User: The target is a Crp/Fnr family transcriptional regulator from Chloroflexota, possibly just one domain: MGSPPSTRAGLNHANRRPSKRLKTFDFLRGLDDATLARLADSATWKVFAPNAVVFWEGDVESNLCYLQYGLLKVLKASPDGREQVLRFIGAGEIFNAIGVLAKKPNPATAMALEESGIWLIPRHALEEIVRTHPHTAMQIIENMADKIISLVALAVDLSLKTVEARFAKLLDYRSCKEE
The starting design is a 73-residue minibinder: MSRRLSPAEFRRRLFERFGEEARTAPAEERHRVIREASRYVQNEEDERALVALVREARRRWEAQEEREDEDDR

Modelled complex:
């Protein structure tokens, strides 16, 4: 049997661990090895240091991003100059679905909190996978729905803090509370 | 009336529990632990705690993968 070795040969240092982890995470679960190999061949691998910006608000990014390891936060500058954290992105999650699917500027900045390895999946590779494995489209839709739920919760929390702040100012005025 | 933990003490204990859970979880569960922990982050101290969870989970997973690669020789 003179076929190429399938278990060990040909793997470079950068790809051995990410490919193994790709099989275990939600978005890519259920894809066969051949499809995962084609995806890895089409995708670009990048590593971001702590505090590095993965992409800025306003960037147009044509890749779906998949976080293999690390931690990101998604944030937006508020009018008062503070940064509002919208959500965190952990290993196994996809992100930038808006940028790649809607072809619109990123609505927020993504920043690494810890060394983060990210696969950048080009739109054409994503389109191929969705066409040939339609359950992956459902998984992307479910991921986006989860993010919407999280944003709704944040919006409610921010509204309640605003109401609480207004009441706290009124109570401080009446009761002479410190600060 | 029963004694209550302050919000900060409650979150500190939660991050300790998430830390223990992340250290023992199999790889496919670690992202779920980190995602759940992130929902309790209120400030920079909590962010640092979350980063510590991620670092510990990664170190354990990399050590396990090194052993598996060695066994697959």
């Amino acid at each position: 049997m003179g076929s190429p070795p399938s278990t060990r040969a040909g793997l470079n240092h950068a790809n051995r661990r990410p490919s193994k982890r790709l099989k275990t995470f939600d978005f890519l679960r259920g894809l066969d090895d051949a499809t995962l190999a084609r995806l890895a061949d089409s995708a670009t691998w990048k590593v971001f240091a702590p505090n590095a910006v993965v992409f800025w608000e306003g960037d147009v990014e044509s890749n779906l991003c998949y976080l293999q390891y690390g931690l990101l936060k998604v944030l937006k500058a508020s009018p008062d100059g503070r940064e509002q954290v919208l959500r965190f992105i952990g290993a196994g999650e996809i992100f930038n679905a808006i940028g790649v699917l809607a072809k619109k500027p990123n609505p927020a900045t993504a920043m690494a909190l810890e060394e983060s390895g990210i696969w950048l999946i080009p739109r054409h590779a994503l389109e191929e996978i969705v066409r040939t494995h339609p359950h992956t489209a459902m998984q992307i839709i479910e991921n986006m729905a989860d993010k919407i739920i999280s944003l709704v919760a944040l919006a409610v929390d921010l509204s309640l803090k605003t109401v609480e702040a207004r009441f706290a100012k009124l109570l401080d005025y009446r009761s002479c509370k410190e600060e | 009336m029963s004694r209550r933990l302050s919000p900060a003490e409650f979150r500190r204990r939660l991050f300790e529990r998430f830390g223990e859970e992340a250290r023992t979880a199999p790889a496919e569960e670690r992202h779920r632990v980190i995602r759940e922990a992130s929902r309790y982050v209120q400030n920079e101290e909590d962010e640092r705690a979350l980063v510590a969870l991620v670092r510990e989970a990664r170190r354990r997973w990399e050590a396990q993968e090194e052993r598996e690669d060695e066994d697959d020789r």
Where do they meet?

Expert: The binder's second and third helices cover a patch around target L71, F88 and L113, bordered by charged target residues such as K73, E114 and E115. Every structure and outcome here is computed, with no affinity measured. Each round edits the incumbent, the best design so far.

User: Round 1 is V54S with R55H, in the binder's third helix. V54 rests against target G70 and L71, and R55 forms a salt bridge with target E114. How does the variant rank against the incumbent?

Expert: About level in predicted binding, so the incumbent stays. The binder repositions, S54 keeps L71, and both new residues hydrogen-bond to E114, perhaps making up for the lost bridge.

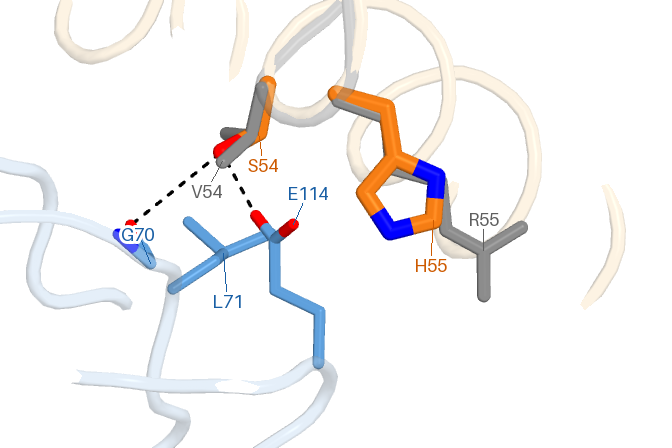
V54S and R55H beside target G70, L71 and E114, with old side chains gray, new ones orange and target residues blue. These views use one predicted model apiece and draw its polar contacts as dashes; the text follows the consensus of the predictions, so the two can differ.

User: Round 2 tries V41I and R55V. Binder V41, in a loop, touches target F88, while R55 pairs with E114. True or false: this outperforms the incumbent.

Expert: False, it is predicted to underperform badly. No reliable placement emerges. Valine cannot make arginine's or histidine's polar bond to E114, and isoleucine may crowd F88, but either edit could be responsible.

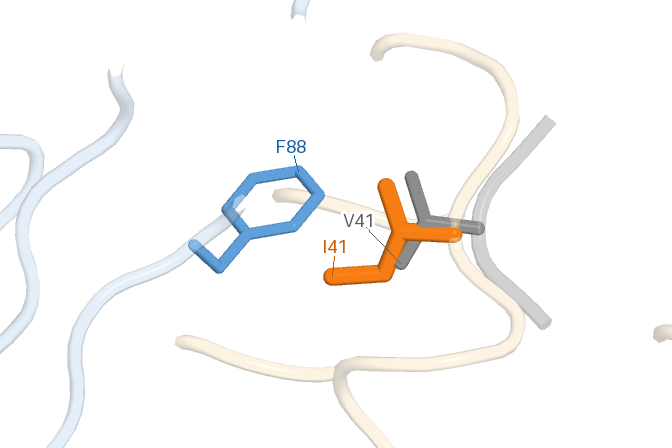
V41I near target F88, with the variant overlaid on the earlier pose.

User: Round 3 makes E28D and E62S. Binder E28, in the second helix, grazes target T24, and E62, in the third, has no lasting partner. Predict the effect on complex formation.

Expert: It is predicted to be disfavoured. The binder shifts, D28 brushes target D26 and R29, and S62 stays unengaged. These contacts don't explain the decline.

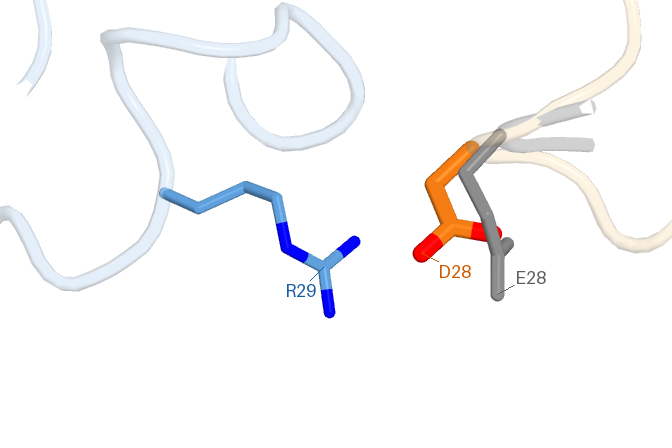
E28D near target R29, with the old binder overlaid on the new pose.

User: Round 4 brings R58L and D69E, both in the third helix. Binder R58 lies against target Y69 and bridges to E115, while D69 bridges to target R16. How is binding affected?

Expert: Very negatively, by prediction, and the complex is too uncertain to read. D69E keeps its charge, whereas leucine cannot pair with E115, so R58L is the likelier cause, though it isn't tested alone.

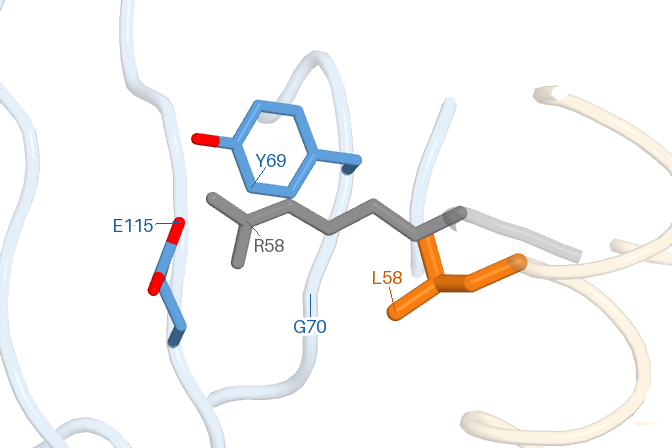
R58L with target Y69, G70 and E115.

User: Round 5 is I34F, in the second helix, with E62I. Neither original residue consistently touches the target. Should the pair be avoided?

Expert: Yes, predicted binding drops. Neither replacement finds a partner, but the binder moves: its R35 loses a salt bridge to target E93, while its D69 gains one to target R21. The effect seems indirect.

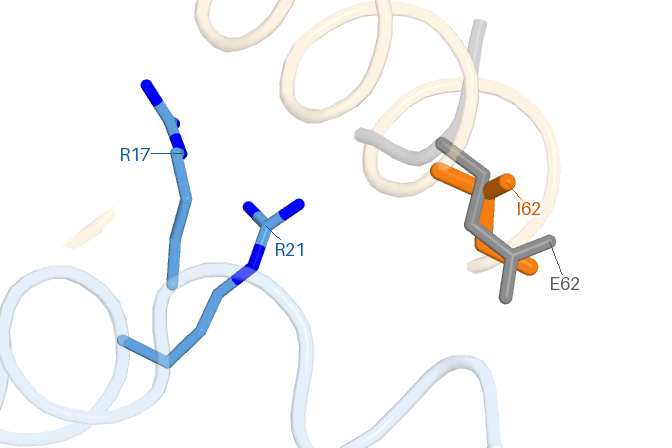
E62I with target R17 and R21.

User: Round 6 combines E62H and E65I. Binder E62 is unengaged, and E65, further along the helix, forms salt bridges with target R17 and R21. Weaker or stronger?

Expert: Weaker, as modelled. In a shifted arrangement, H62 meets target Y69, binder R58 adds a bridge to E114, and binder E47 reaches L113. But I65 holds nothing, and losing the acid beside those arginines may outweigh the gains.

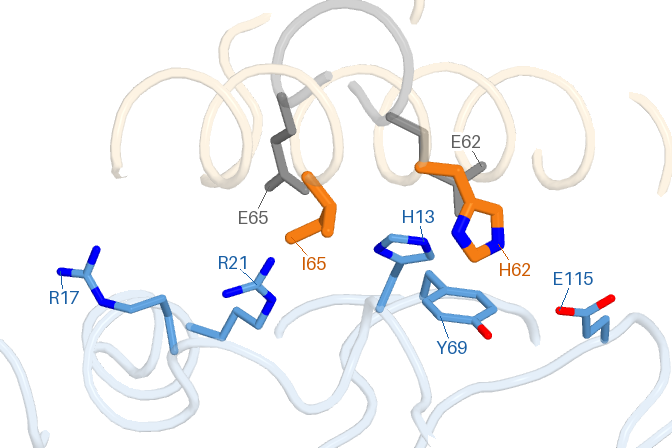
E65I and E62H with target H13, R17, R21, Y69 and E115.

User: Round 7 tries E65K and D69E. The original acids pair with target arginines, E65 with R17 and R21, and D69 with R16. Where does this rank?

Expert: Below the incumbent in predicted binding. The binder resettles, E69 has no stable partner, and K65 puts a positive charge near R21. Together with round 6, this suggests position 65 suits an acid.

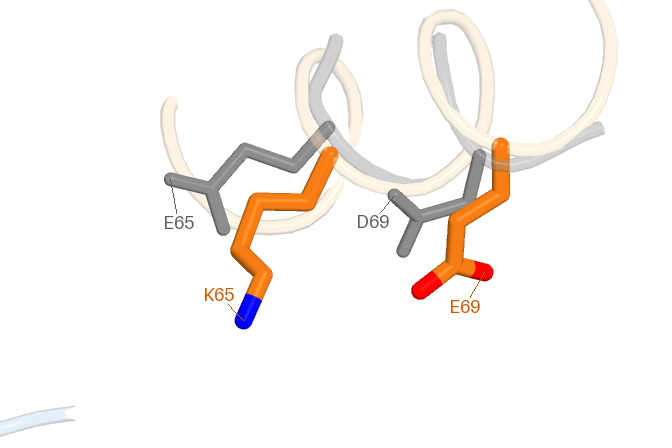
E65K and D69E, with the old binder overlaid on the new pose and no target residue near enough to draw.

User: Round 8 makes V51I and V54F in the third helix. Binder V51 sits against target L113 and E114, and V54 against G70 and L71. True or false: the variant beats the incumbent.

Expert: False, it is predicted to do far worse, with no trustworthy docking. Both edits add bulk where the helix already meets the target. Serine fits at 54, so a phenyl ring may simply be too large.

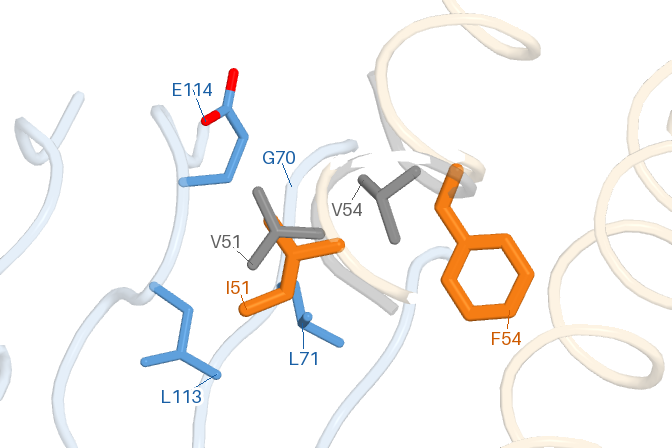
V51I and V54F near target G70, L71, L113 and E114, with the variant overlaid on the earlier pose.

User: Round 9 is R30G with W61M. Binder R30, in the second helix, has no regular target contact, and W61, in the third, leans on target R21. What happens to complex formation?

Expert: It is predicted to be favoured, and this variant becomes the incumbent. G30 stays clear of the target and M61 only skims R21, but the binder moves and its R35 now bridges to target D26. Dropping a bulky ring or a positive charge may permit that seating; the two edits aren't separated.

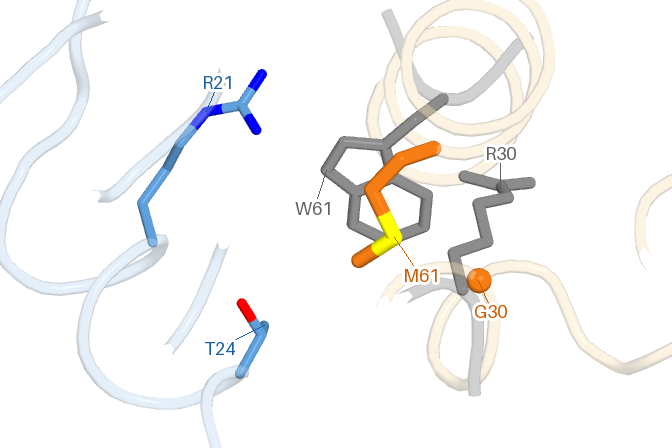
W61M and R30G with target R21 and T24.

User: Round 10 brings R35P and R55E. Binder R35, in the second helix, bridges to target D26, and R55 to E114. How does binding respond?

Expert: Very negatively, in the prediction. The binder shifts, P35 makes no lasting contact, E55 sets acid against acid at E114, and binder D69 loses a bridge to target R17. Repulsion and proline's tendency to disrupt helices could both contribute.

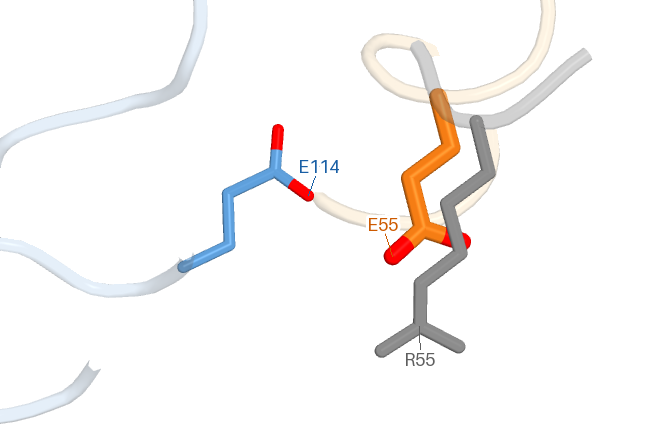
R55E beside target E114.

User: Round 11 tries H31F and V51I. Binder H31, in the second helix, hydrogen-bonds to target D26 and touches A91, while V51 now touches E114. Should these edits be avoided?

Expert: As a pair, yes: predicted binding falls. F31 keeps A91 and I51 contacts both L113 and E114, but the binder moves, and both the hydrogen bond and R35's bridge to D26 disappear. Extra nonpolar contact apparently cannot replace those polar links.

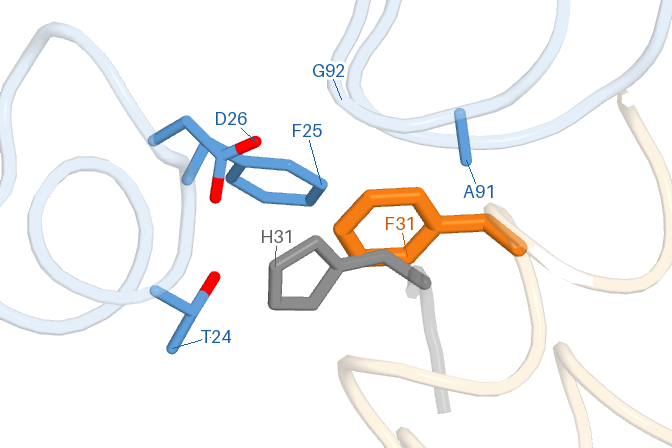
H31F with target T24, F25, D26, A91 and G92.

User: Round 12 pairs I34V with V54S. Binder I34 has no consistent partner, and V54 rests on target G70 and L71. Weaker or stronger?

Expert: Stronger, by prediction, so both edits join the incumbent. S54 keeps L71 and hydrogen-bonds to E114, while V34 grazes L71. As the binder resettles, its R32 gains a bridge to D26, though R55 no longer lies snugly against E114 and D69 loses its R17 bridge. Smaller side chains may improve the fit, but V54S only ties in round 1, with different companions, so neither edit earns sole credit.

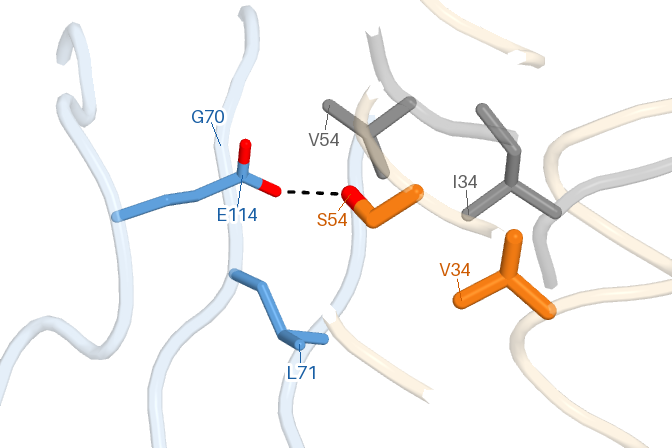
V54S and I34V with target G70, L71 and E114.

User: Round 13 is E28D with R32K, both in the second helix. Binder E28 is now unengaged, and R32 bridges to target D26 while sitting near the positive R29. How does it rank?

Expert: Level in predicted binding, so the incumbent stays. D28 touches target T24, and K32 loses the bridge while remaining near R29. That bridge seems dispensable, unless the new contact compensates.

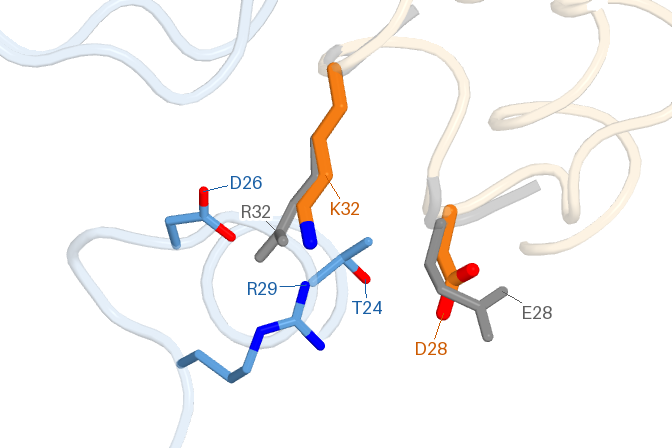
R32K and E28D with target T24, D26 and R29.

User: Round 14 combines E28D with S38A. Binder E28 has no partner, and S38, in the same helix, lies against target F88. True or false: this outperforms the incumbent.

Expert: False, the two are predicted to tie, and the incumbent stays. Despite some repositioning, D28 remains unengaged and A38 keeps F88. The serine hydroxyl appears unnecessary there.

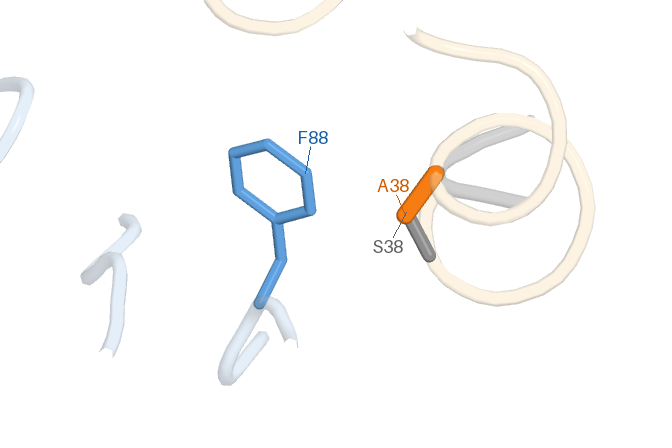
S38A beside target F88.

User: Round 15 makes R32Q and L50K. Binder R32 pairs with target D26, and L50, in the third helix, nestles against L71 and F88. Predict the effect on complex formation.

Expert: It is predicted to be strongly disfavoured, with no dependable bound structure. Round 13 tolerates losing R32's bridge, so suspicion falls on L50K, which would bury a charge against nonpolar residues.

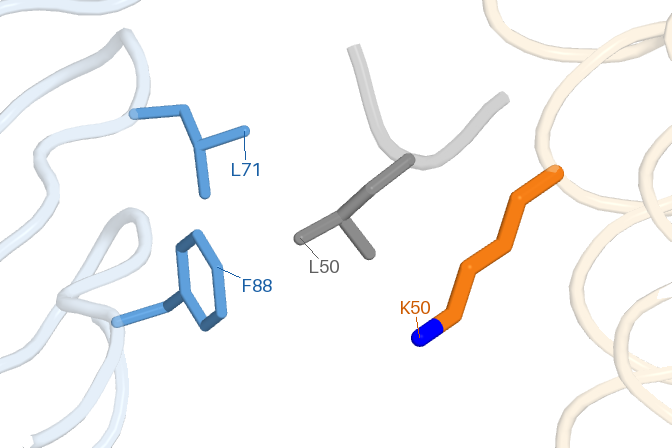
L50K near target L71 and F88, with the variant overlaid on the earlier pose.

User: Round 16 tries R11L, in the first helix, and Y40T, in the second. Neither original residue holds a contact with the target. How is binding affected?

Expert: Very negatively, according to the prediction, so the incumbent stays. Neither replacement engages the target, and binder E28 even gains a bridge to target R29. The contacts don't account for the loss; an effect on the binder's own fold is possible.

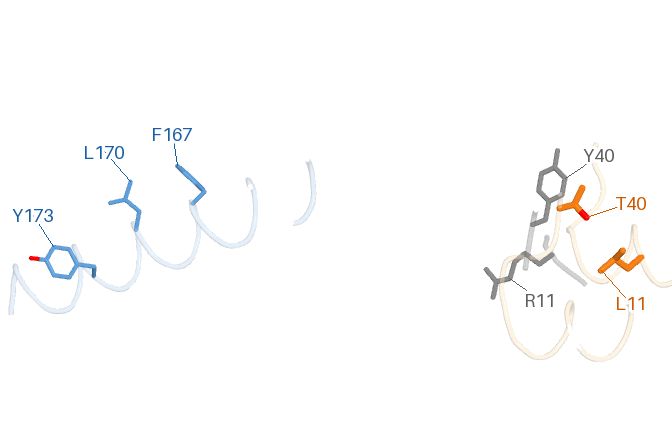
Y40T and R11L with target F167, L170 and Y173.

User: Which design comes out best?

Expert: The round 12 design, carrying R30G, I34V, V54S and W61M, is predicted to bind far better than the start, with a confidently modelled interface. Its sequence is: MSRRLSPAEFRRRLFERFGEEARTAPAEEGHRVVREASRYVQNEEDERALVALSREARRRMEAQEEREDEDDR

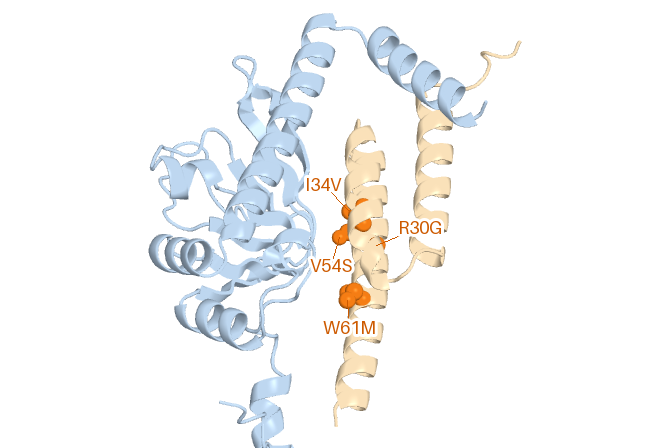
The whole final complex, with the target pale blue, the binder pale orange and side chains differing from the start as orange spheres.

User: What does this target want from a binder?

Expert: The predictions favour a closely fitted nonpolar centre with complementary charges around it. Binder L50 covers target L71 and F88, V41 and a small serine or alanine at 38 also meet F88, and V51 meets L113. Position 54 suits a small residue, with serine able to touch L71 and hydrogen-bond to E114. Further out, the flexible M61 lies against target F25.

Around that centre, binder H31 and R35 engage target D26, with R32 seemingly optional. Binder R55 pairs with E114, and R58 pairs with E115 while resting on Y69. Binder acids face the target's lysines, E47 with K73 and E65 with K23.

The predictions argue against a charge at 50, extra bulk at 51 and 54, proline at 35, reversed charges at 55 or 65, and nonpolar replacements at 31, 55, 58 or 65. Residues without target contacts, such as R11, Y40 and E62, are not automatically safe to change either. Because every round pairs its edits, each of these preferences remains an inference.